The starting design is a nanobody modelled against the protein component of ribonuclease P from Bacteriovoracales, with its CDR3 along the target's strands and its framework against a helix and the adjoining loop.

Target sequence, possibly a single domain: MSANDFNYLKSKSHFLKNRWLKVYFKVSQKESVNSIVNKSRVGISASKKVGKANIRNICKRTIRESFRLHDVRNCGQDILVIVSPFLFKSFQTKDEGREQLQQAINSIFNQIALKSKNQ

Starting nanobody: QVQLQESGGGLVQAGGSLRLSCAASGSSLKINSMGWYRQAPGKQRELVAAIDNTGWPTYANSVKGRFTISRDNAANTVYLQMNSLKPEDTAVYYCNVDAGADDNFDNFYWGQGTQVTVSS

Computed backbone of the complex, before any changes:
């Protein structure tokens, strides 16, 4: 799914932000069949201001890997993650920027998972 | 507009400590994150530490364990306690504030900078 498929989240959704990420999320509209509808979906917006294609791909891969490994994937949420254009400009190396992104997205996913349990 | 008042820089011997502070003020102030960047000659400006409105801190790898960031949300003030200073920490330190509307990252505000010089 492209990030454009998640633009509906920019209205009437929960919002979380840290220095590197803006994140909109909302309980997924459930599609029927066996109703194992606790699966989350994630869209990732990394504009050209974030960096060149290799940097934008690092962002997408890092967020997708963190999502795949996190309990948030089972919280029934549609999630849009928007990456700050200042993230990779704030560190001396790409590796440090990626590490910071990983920490930032895991913090967000922890908060989403906690909020979904308190529904 | 956001106005930033920095203080606490100066000259210190290696192994010493300094405390930086930065107070933010302005109309319609919504501060999402406060922090410190630094720039040494010939290097790009880099994040040193930042703290968001929930108290979650971020540190550059080069300063972890030596620097501690904190904030007073009521005073819109951020502090950087800098311990075990090294000559490589010598730089201009800039207060940085992320304020304004949630849908825009372009609301970064910068202080004038304060010199920190660590002599060997």
């Amino acid at each position: 799914m492209s990030a454009n498929d998640f633009n509906y989240l920019k209205s009437k959704s929960h919002f979380l932000k840290n220095r590197w990420l803006k994140v909109y999320f909302k309980v997924s509209q459930k599609e029927s069949v066996n109703s194992i509808v606790n699966k989350s979906r994630v869209g990732i917006s990394a504009s050209k201001k974030v960096g060149k294609a290799n940097i934008r791909n690092i962002c997408k891969r890092t967020i997708r890997e963190s999502f795949r490994l996190h309990d948030v994937r089972n919280c029934g949420q549609d999630i849009l993650v928007i990456v700050s254009p200042f993230l990779f400009k704030s560190f001396q190396t790409k590796d440090e920027g990626r590490e910071q992104l990983q920490q930032a997205i895991n913090s967000i996913f922890n908060q989403i998972a906690l909020k979904s349990k308190n529904q | 507009q956001v106005q930033l008042q920095e203080s606490g820089g100066g000259l210190v011997q290696a192994g010493g400590s300094l405390r930086l502070s930065c107070a933010a003020s302005g109309s319609s102030l919504k501060i999402n994150s406060m922090g410190w960047y630094r720039q040494a000659p010939g290097k790009q400006r880099e994040l040193v530490a930042a703290i968001d409105n929930t108290g979650w801190p971020t540190y550059a790898n080069s300063v972890k364990g030596r620097f501690t960031i904190s904030r007073d949300n009521a005073a819109n003030t951020v502090y950087l306690q800098m311990n075990s200073l090294k000559p490589e920490d010598t730089a201009v330190y800039y207060c940085n504030v992320d304020a304004g509307a949630d849908d825009n990252f372009d609301n970064f505000y910068w202080g004038q900078g304060t010199q920190v010089t660590v002599s060997s």

Numbering is sequential along each chain and follows no antibody scheme. Nothing here is measured: all structures and binding effects are computed predictions.

The binder's S33, A50 and N96 gather around target R19, while its N32 and D98 meet target K17. In CDR3, the backbones of D102 and D103 hydrogen-bond to target K22, F105 lies on a patch formed by target W20 to K22 and I82 to F86, and F108 touches target F86. Framework residues Y37, Q44, E46 and L47 engage target S90 to Q92, and N61 reaches target E96 and E99. Each trial is compared with the reference, the best design so far.

Trial 1. D103S, in CDR3, is predicted to leave binding essentially unchanged. The aspartate hydrogen-bonds to target K22 through its backbone, whereas the serine only grazes target K22 and Y24. Neither that bond nor the negative charge seems essential in this setting, and the starting design remains the reference.

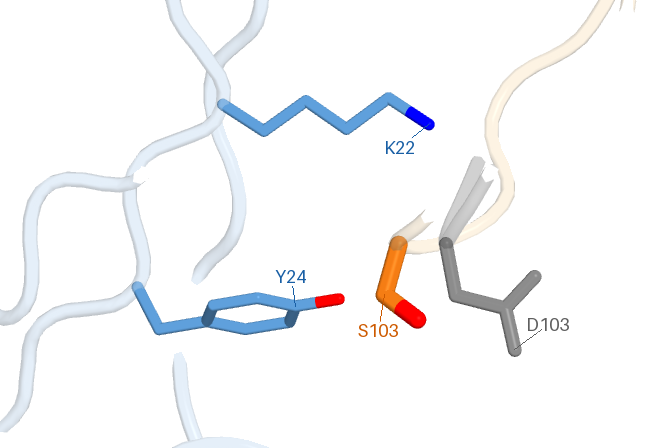
D103S beside target K22 and Y24, with the old side chain gray, the new one orange and target residues blue, as in all close-ups. Each close-up shows one of several predicted models, with close polar atoms joined by dashes; some don't hold up in repeat predictions, and the text doesn't count them.

Trial 2. In terms of predicted binding, S33E in CDR1 is a step backward. The serine hydrogen-bonds to target R19. Glutamate packs on that arginine, forms a salt bridge with it and bonds to its backbone, and binder D103 gains contact with target F15. These additions do not explain the decline, though a longer side chain may be awkward where several binder residues already surround R19.

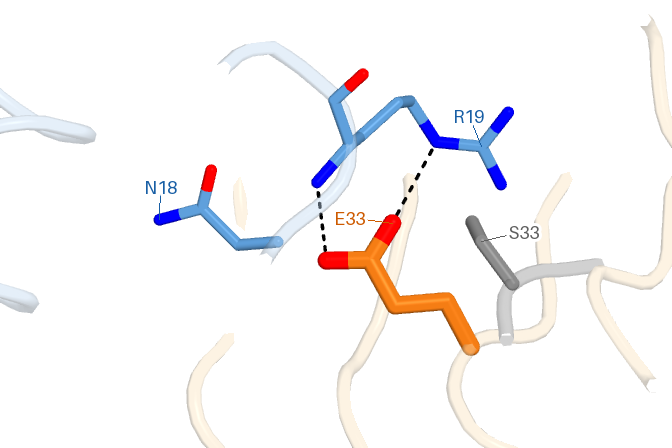
S33E with target N18 and R19.

Trial 3. When N96L is introduced at the base of CDR3, predicted binding declines sharply. The asparagine hydrogen-bonds to target R19, and with leucine the nanobody has no reliable placement on the target. Leucine is similar in size but cannot accept a hydrogen bond, which suggests that the arginine needs a polar partner here.

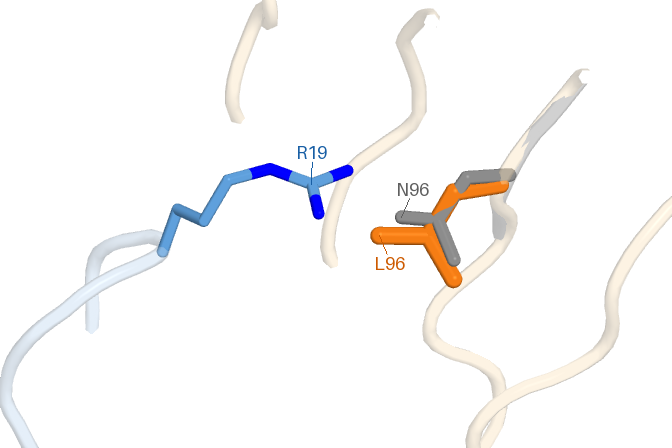
N96L, laid onto the earlier design's pose, with target R19.

Trial 4. D102S is predicted to have little effect on binding. The backbone hydrogen bond from this CDR3 position to target K22 gives way to packing on target F15, and binder Q44 loses its backbone bond to target Q92. These contacts appear to be exchangeable, and the mutation is not kept.

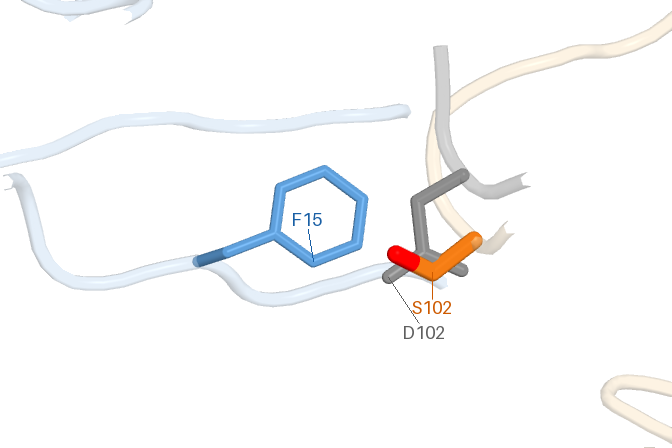
D102S with target F15.

Trial 5. For predicted binding, T58A in CDR2 is a large step down from the reference. The threonine only brushes target Q100, yet the alanine variant yields no dependable model of the complex. So light a contact hardly accounts for this. The threonine's hydroxyl or branched shape may help position this edge of CDR2.

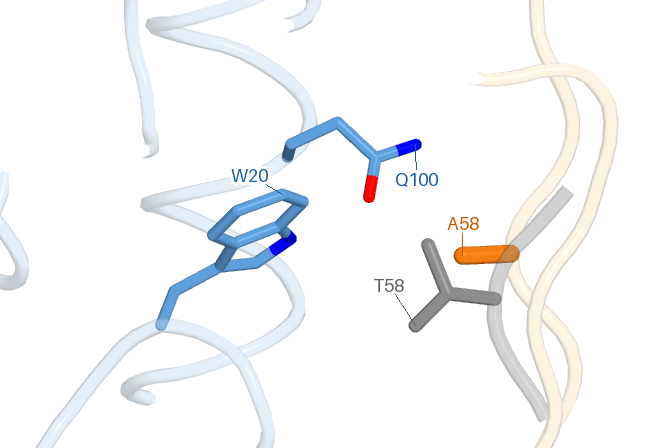
T58A with target W20 and Q100.

Trial 6. With D98H in CDR3, modelled binding falls steeply. The aspartate forms a salt bridge with target K17, and the histidine variant cannot be placed with confidence. A bulkier, mostly neutral ring is a poor substitute for a carboxylate facing lysine, so the missing charge pair is a likely cause.

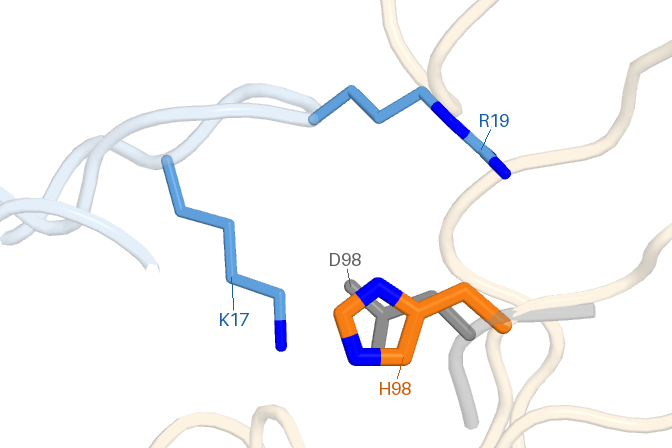
D98H with target K17 and R19.

Trial 7. N96Y is predicted to weaken binding. Tyrosine still hydrogen-bonds to target R19, as the asparagine does, but binder S33 loses its own bond to that arginine. The polar group may be why tyrosine fares less badly than leucine, while the large ring probably disturbs the arrangement that lets both binder residues reach R19.

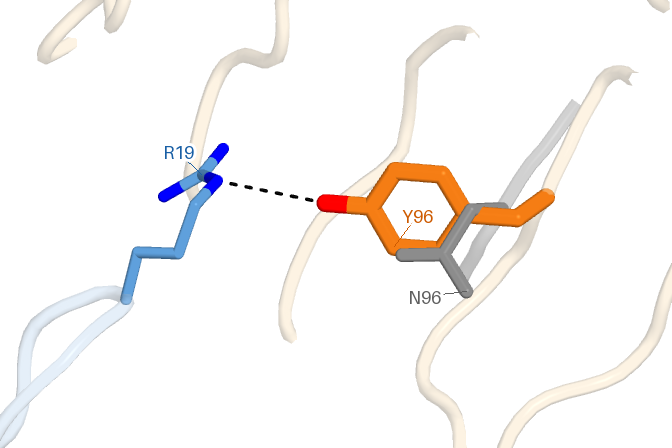
N96Y with target R19.

Trial 8. In predicted binding, D52K in CDR2 falls far behind the reference. The aspartate has no persistent contact with the target, but with lysine there is no convincing bound arrangement. The position lies near target K17 and R19, so repulsion from an added positive charge is one possible reason.

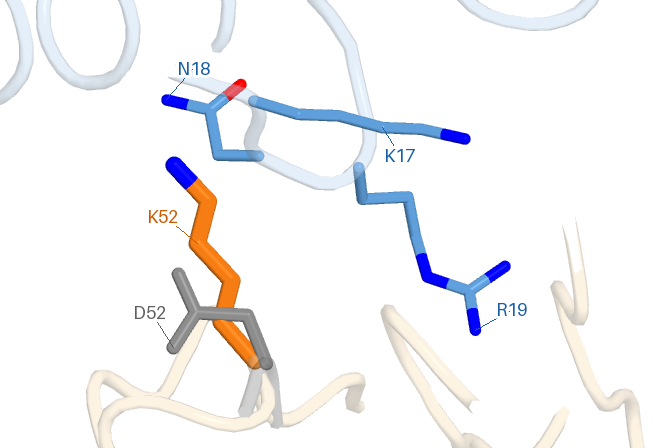
D52K, laid onto the earlier design's pose, with target K17, N18 and R19.

Trial 9. When D52S is introduced, predicted binding also drops sharply, and the position of the nanobody is again uncertain. Serine is small and neutral, so added bulk or positive charge cannot explain both results. The shared change is loss of the carboxylate, which may complement this basic surface from a distance or help shape CDR2.

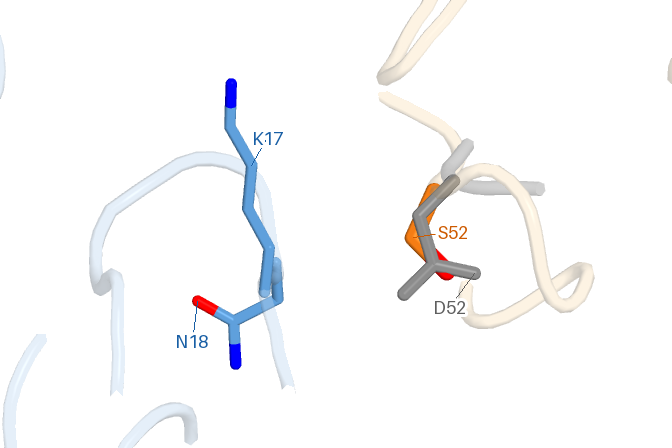
D52S, laid onto the earlier design's pose, with target K17 and N18.

Trial 10. G35L, at the end of CDR1, is predicted to weaken binding greatly. The glycine makes only glancing contact with target R19, and the leucine variant finds no well-defined fit. Having no side chain, glycine plausibly leaves room that the arginine needs and that leucine would fill.

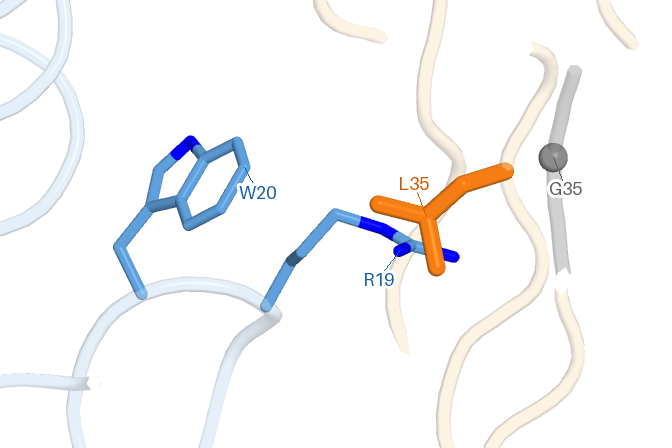
G35L, laid onto the earlier design's pose, with target R19 and W20.

Trial 11. In terms of predicted binding, N32Y in CDR1 is an improvement. Both residues pack on target K17, and binder Q44 loses its backbone bond to target Q92, so the contacts alone show no clear gain. An aromatic ring probably gives the lysine's long aliphatic chain a broader surface to rest on. The N32Y design becomes the reference.

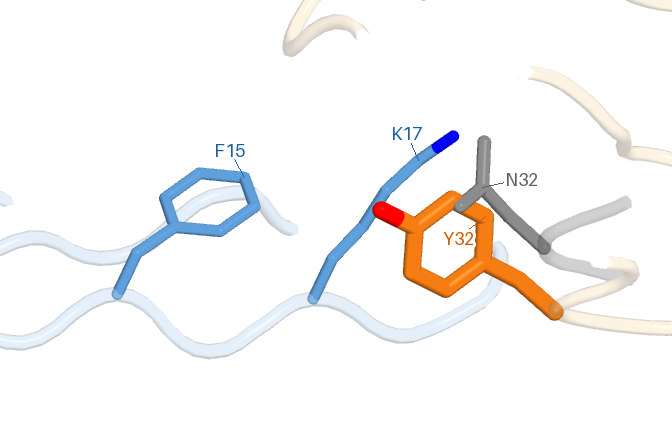
N32Y with target F15 and K17.

Trial 12. When N104R is introduced into CDR3 of the new reference, predicted binding declines. Asparagine and arginine alike only skim target K22, so no lost contact accounts for the result. A long, positively charged side chain may be unwelcome near the target's lysines, or the loop may simply prefer asparagine.

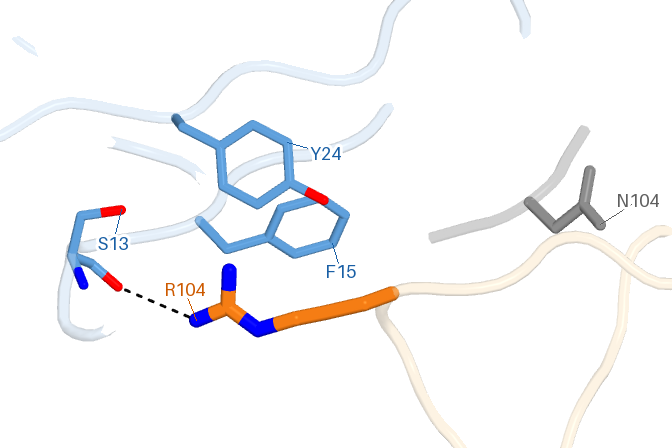
N104R, with the old binder laid onto the new pose, beside target S13, F15 and Y24.

Trial 13. D103A is predicted to weaken binding. In the current reference the aspartate hydrogen-bonds to target Y24, while alanine offers only a backbone bond to target K22. Since serine is tolerated in trial 1, a polar side chain may matter more than charge here, although the two mutations are made on different references.

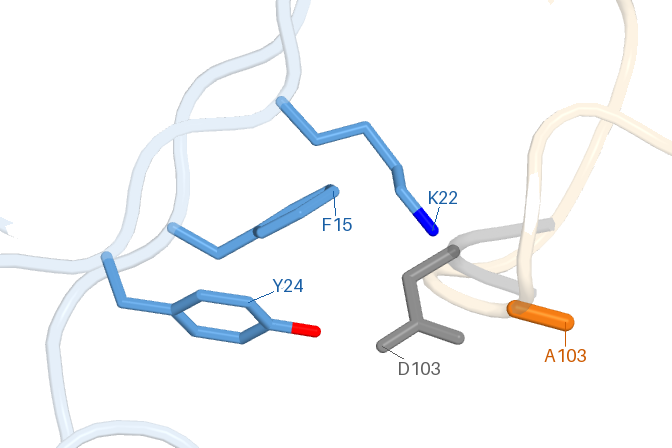
D103A with target F15, K22 and Y24.

Trial 14. By predicted binding, S33Q is a major setback. The serine's hydrogen bond to target R19 is part of the reference interface, and the glutamine variant gives no trustworthy pose. Together with S33E, this points to a preference for a short side chain. Glutamate may offset part of the cost of its length by pairing with the arginine.

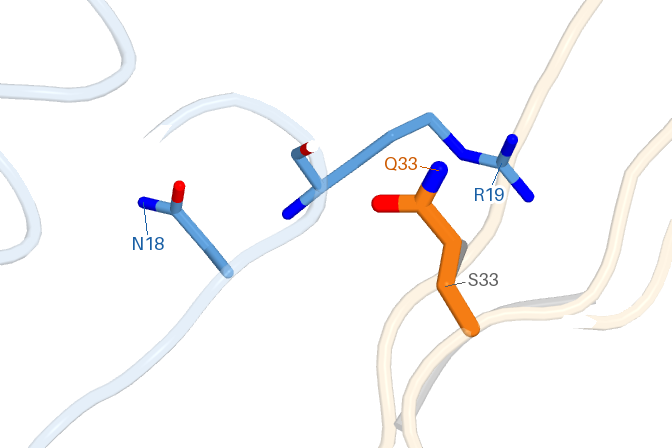
S33Q, laid onto the earlier design's pose, with target N18 and R19.

Trial 15. With N107D in CDR3, predicted binding holds about steady. Neither residue makes lasting contact with the target. Extra negative charge seems to bring no benefit this far from the target's basic side chains, and the reference keeps its asparagine.

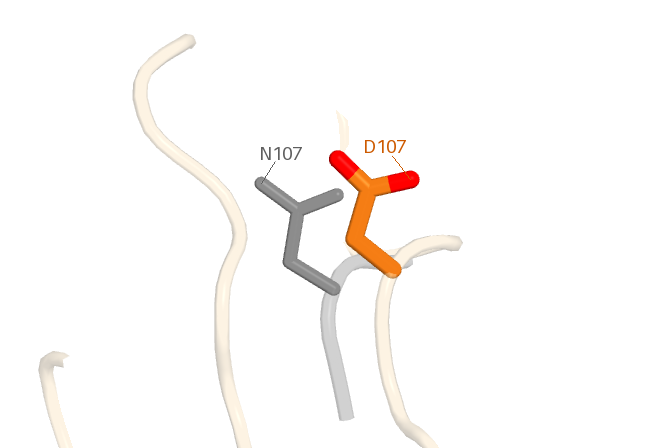
N107D, with no target residue close enough to be drawn.

Trial 16. F105L, in CDR3, is predicted to weaken binding. In the reference, phenylalanine rests against target L21, K22 and V83 to F86. Leucine keeps only K22, S84 and P85. It is still hydrophobic, but apparently lacks the reach and flat face needed to cover the whole patch.

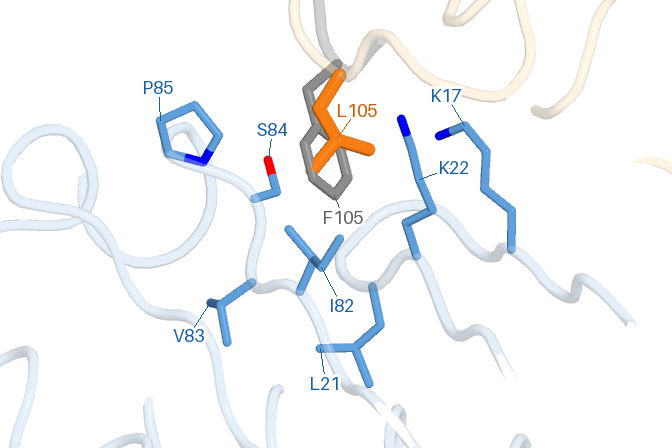
F105L with target K17, L21, K22, I82, V83, S84 and P85.

Trial 17. In terms of predicted binding, P57T in CDR2 is a step forward. Neither proline nor threonine holds a contact with the target, but the neighbouring binder residue W56 now packs on target N18, Q103 and A104. Removing proline's backbone constraint likely lets the tryptophan settle against the target's helix. N32Y/P57T becomes the reference.

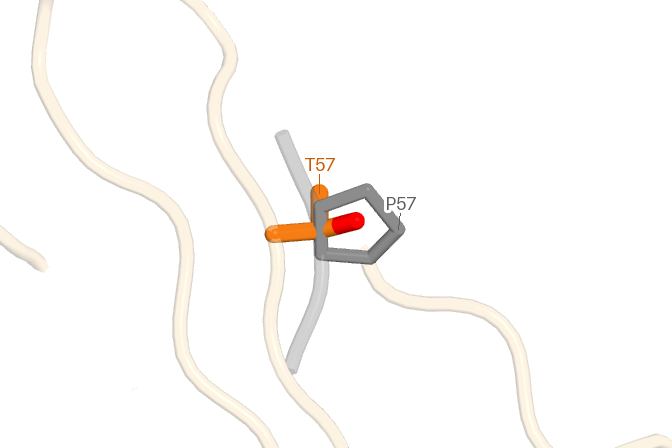
P57T, with no target residue close enough to be drawn.

Trial 18. When F105R is introduced, predicted binding declines sharply. The phenylalanine in this reference spans target W20 to K22 and I82 to F86, whereas arginine is left with a faint contact to K22. A flexible, charged side chain is ill suited to a largely nonpolar patch bordered by lysine, which may be why it costs more than leucine.

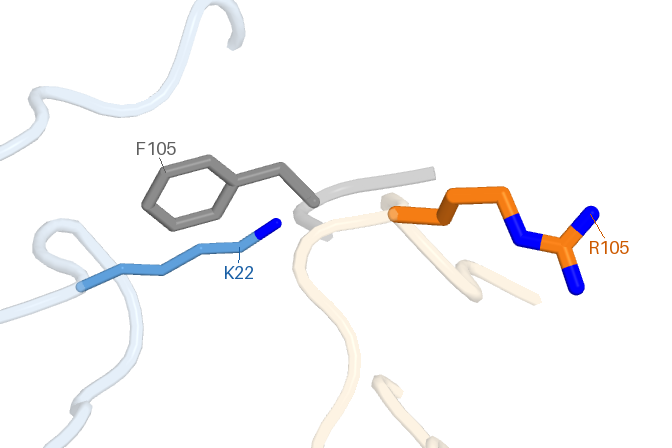
F105R, with the old binder laid onto the new pose, beside target K22.

Trial 19. N104L is predicted to weaken binding. Both asparagine and leucine hydrogen-bond to target K17 through the backbone, so the contacts leave the loss unexplained. Because a neutral and a charged replacement both fall short, a role for asparagine in shaping CDR3 fits better than charge repulsion alone.

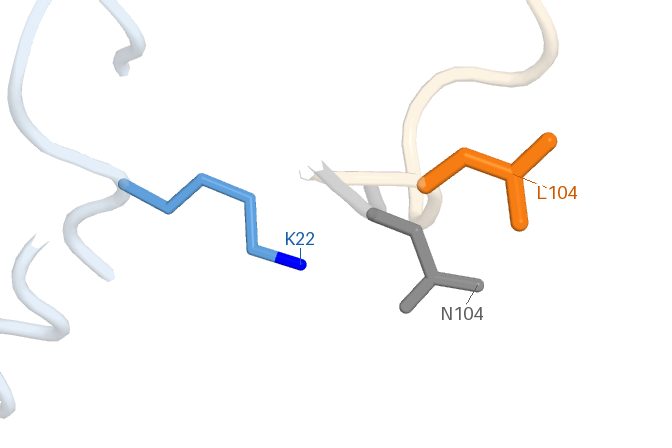
N104L with target K22.

The best design overall is N32Y/P57T, which is predicted to bind much better than the start, with an interface modelled at moderate confidence.

Final sequence: QVQLQESGGGLVQAGGSLRLSCAASGSSLKIYSMGWYRQAPGKQRELVAAIDNTGWTTYANSVKGRFTISRDNAANTVYLQMNSLKPEDTAVYYCNVDAGADDNFDNFYWGQGTQVTVSS

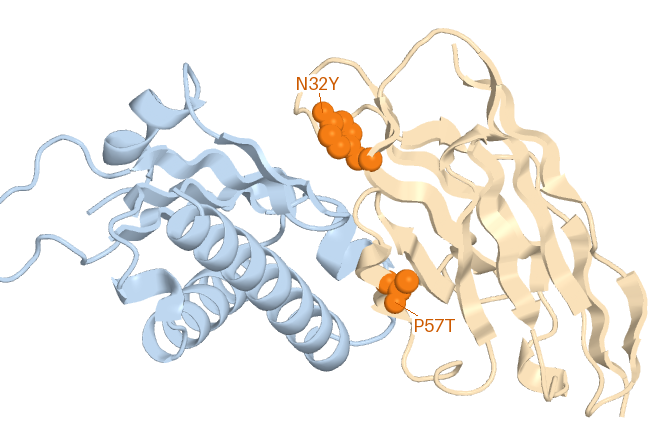
The whole final complex, with the target pale blue, the binder pale orange and the side chains changed from the start, Y32 and T57, as orange spheres.

The predictions favor a binder that meets the target's K17 and R19 with closely fitted partners. At target K17, that means the carboxylate of D98 and an aromatic ring at position 32, where the tyrosine also packs on target F15 in the final model. At target R19, it means compact hydrogen-bonding side chains, S33 and N96, with G35 leaving space. D52 is strongly favored nearby despite having no stable contact.

The largely nonpolar patch of target W20 to K22 and I82 to F86 favors the aromatic F105. Beside it, the predictions prefer asparagine at binder position 104 and a polar residue at 103, where aspartate finally pairs with target K22 and bonds to Y24. In CDR2, they favor threonine over proline at 57, with W56 lying on target N18, Q103, A104 and S107, and they favor keeping T58, which hydrogen-bonds to target Q100 in the final model. Framework residues Y37, Q44, E46, L47 and N61 complete the interface along target S90 to E99, though no trial tests them.

The changes to avoid, by these predictions, are larger side chains at 33, 35 and 96, loss of the acid at 52 or 98, trimming T58 to alanine, and a smaller or charged residue at 105. Positions 102 and 107 tolerate the substitutions tried, without a predicted gain in binding.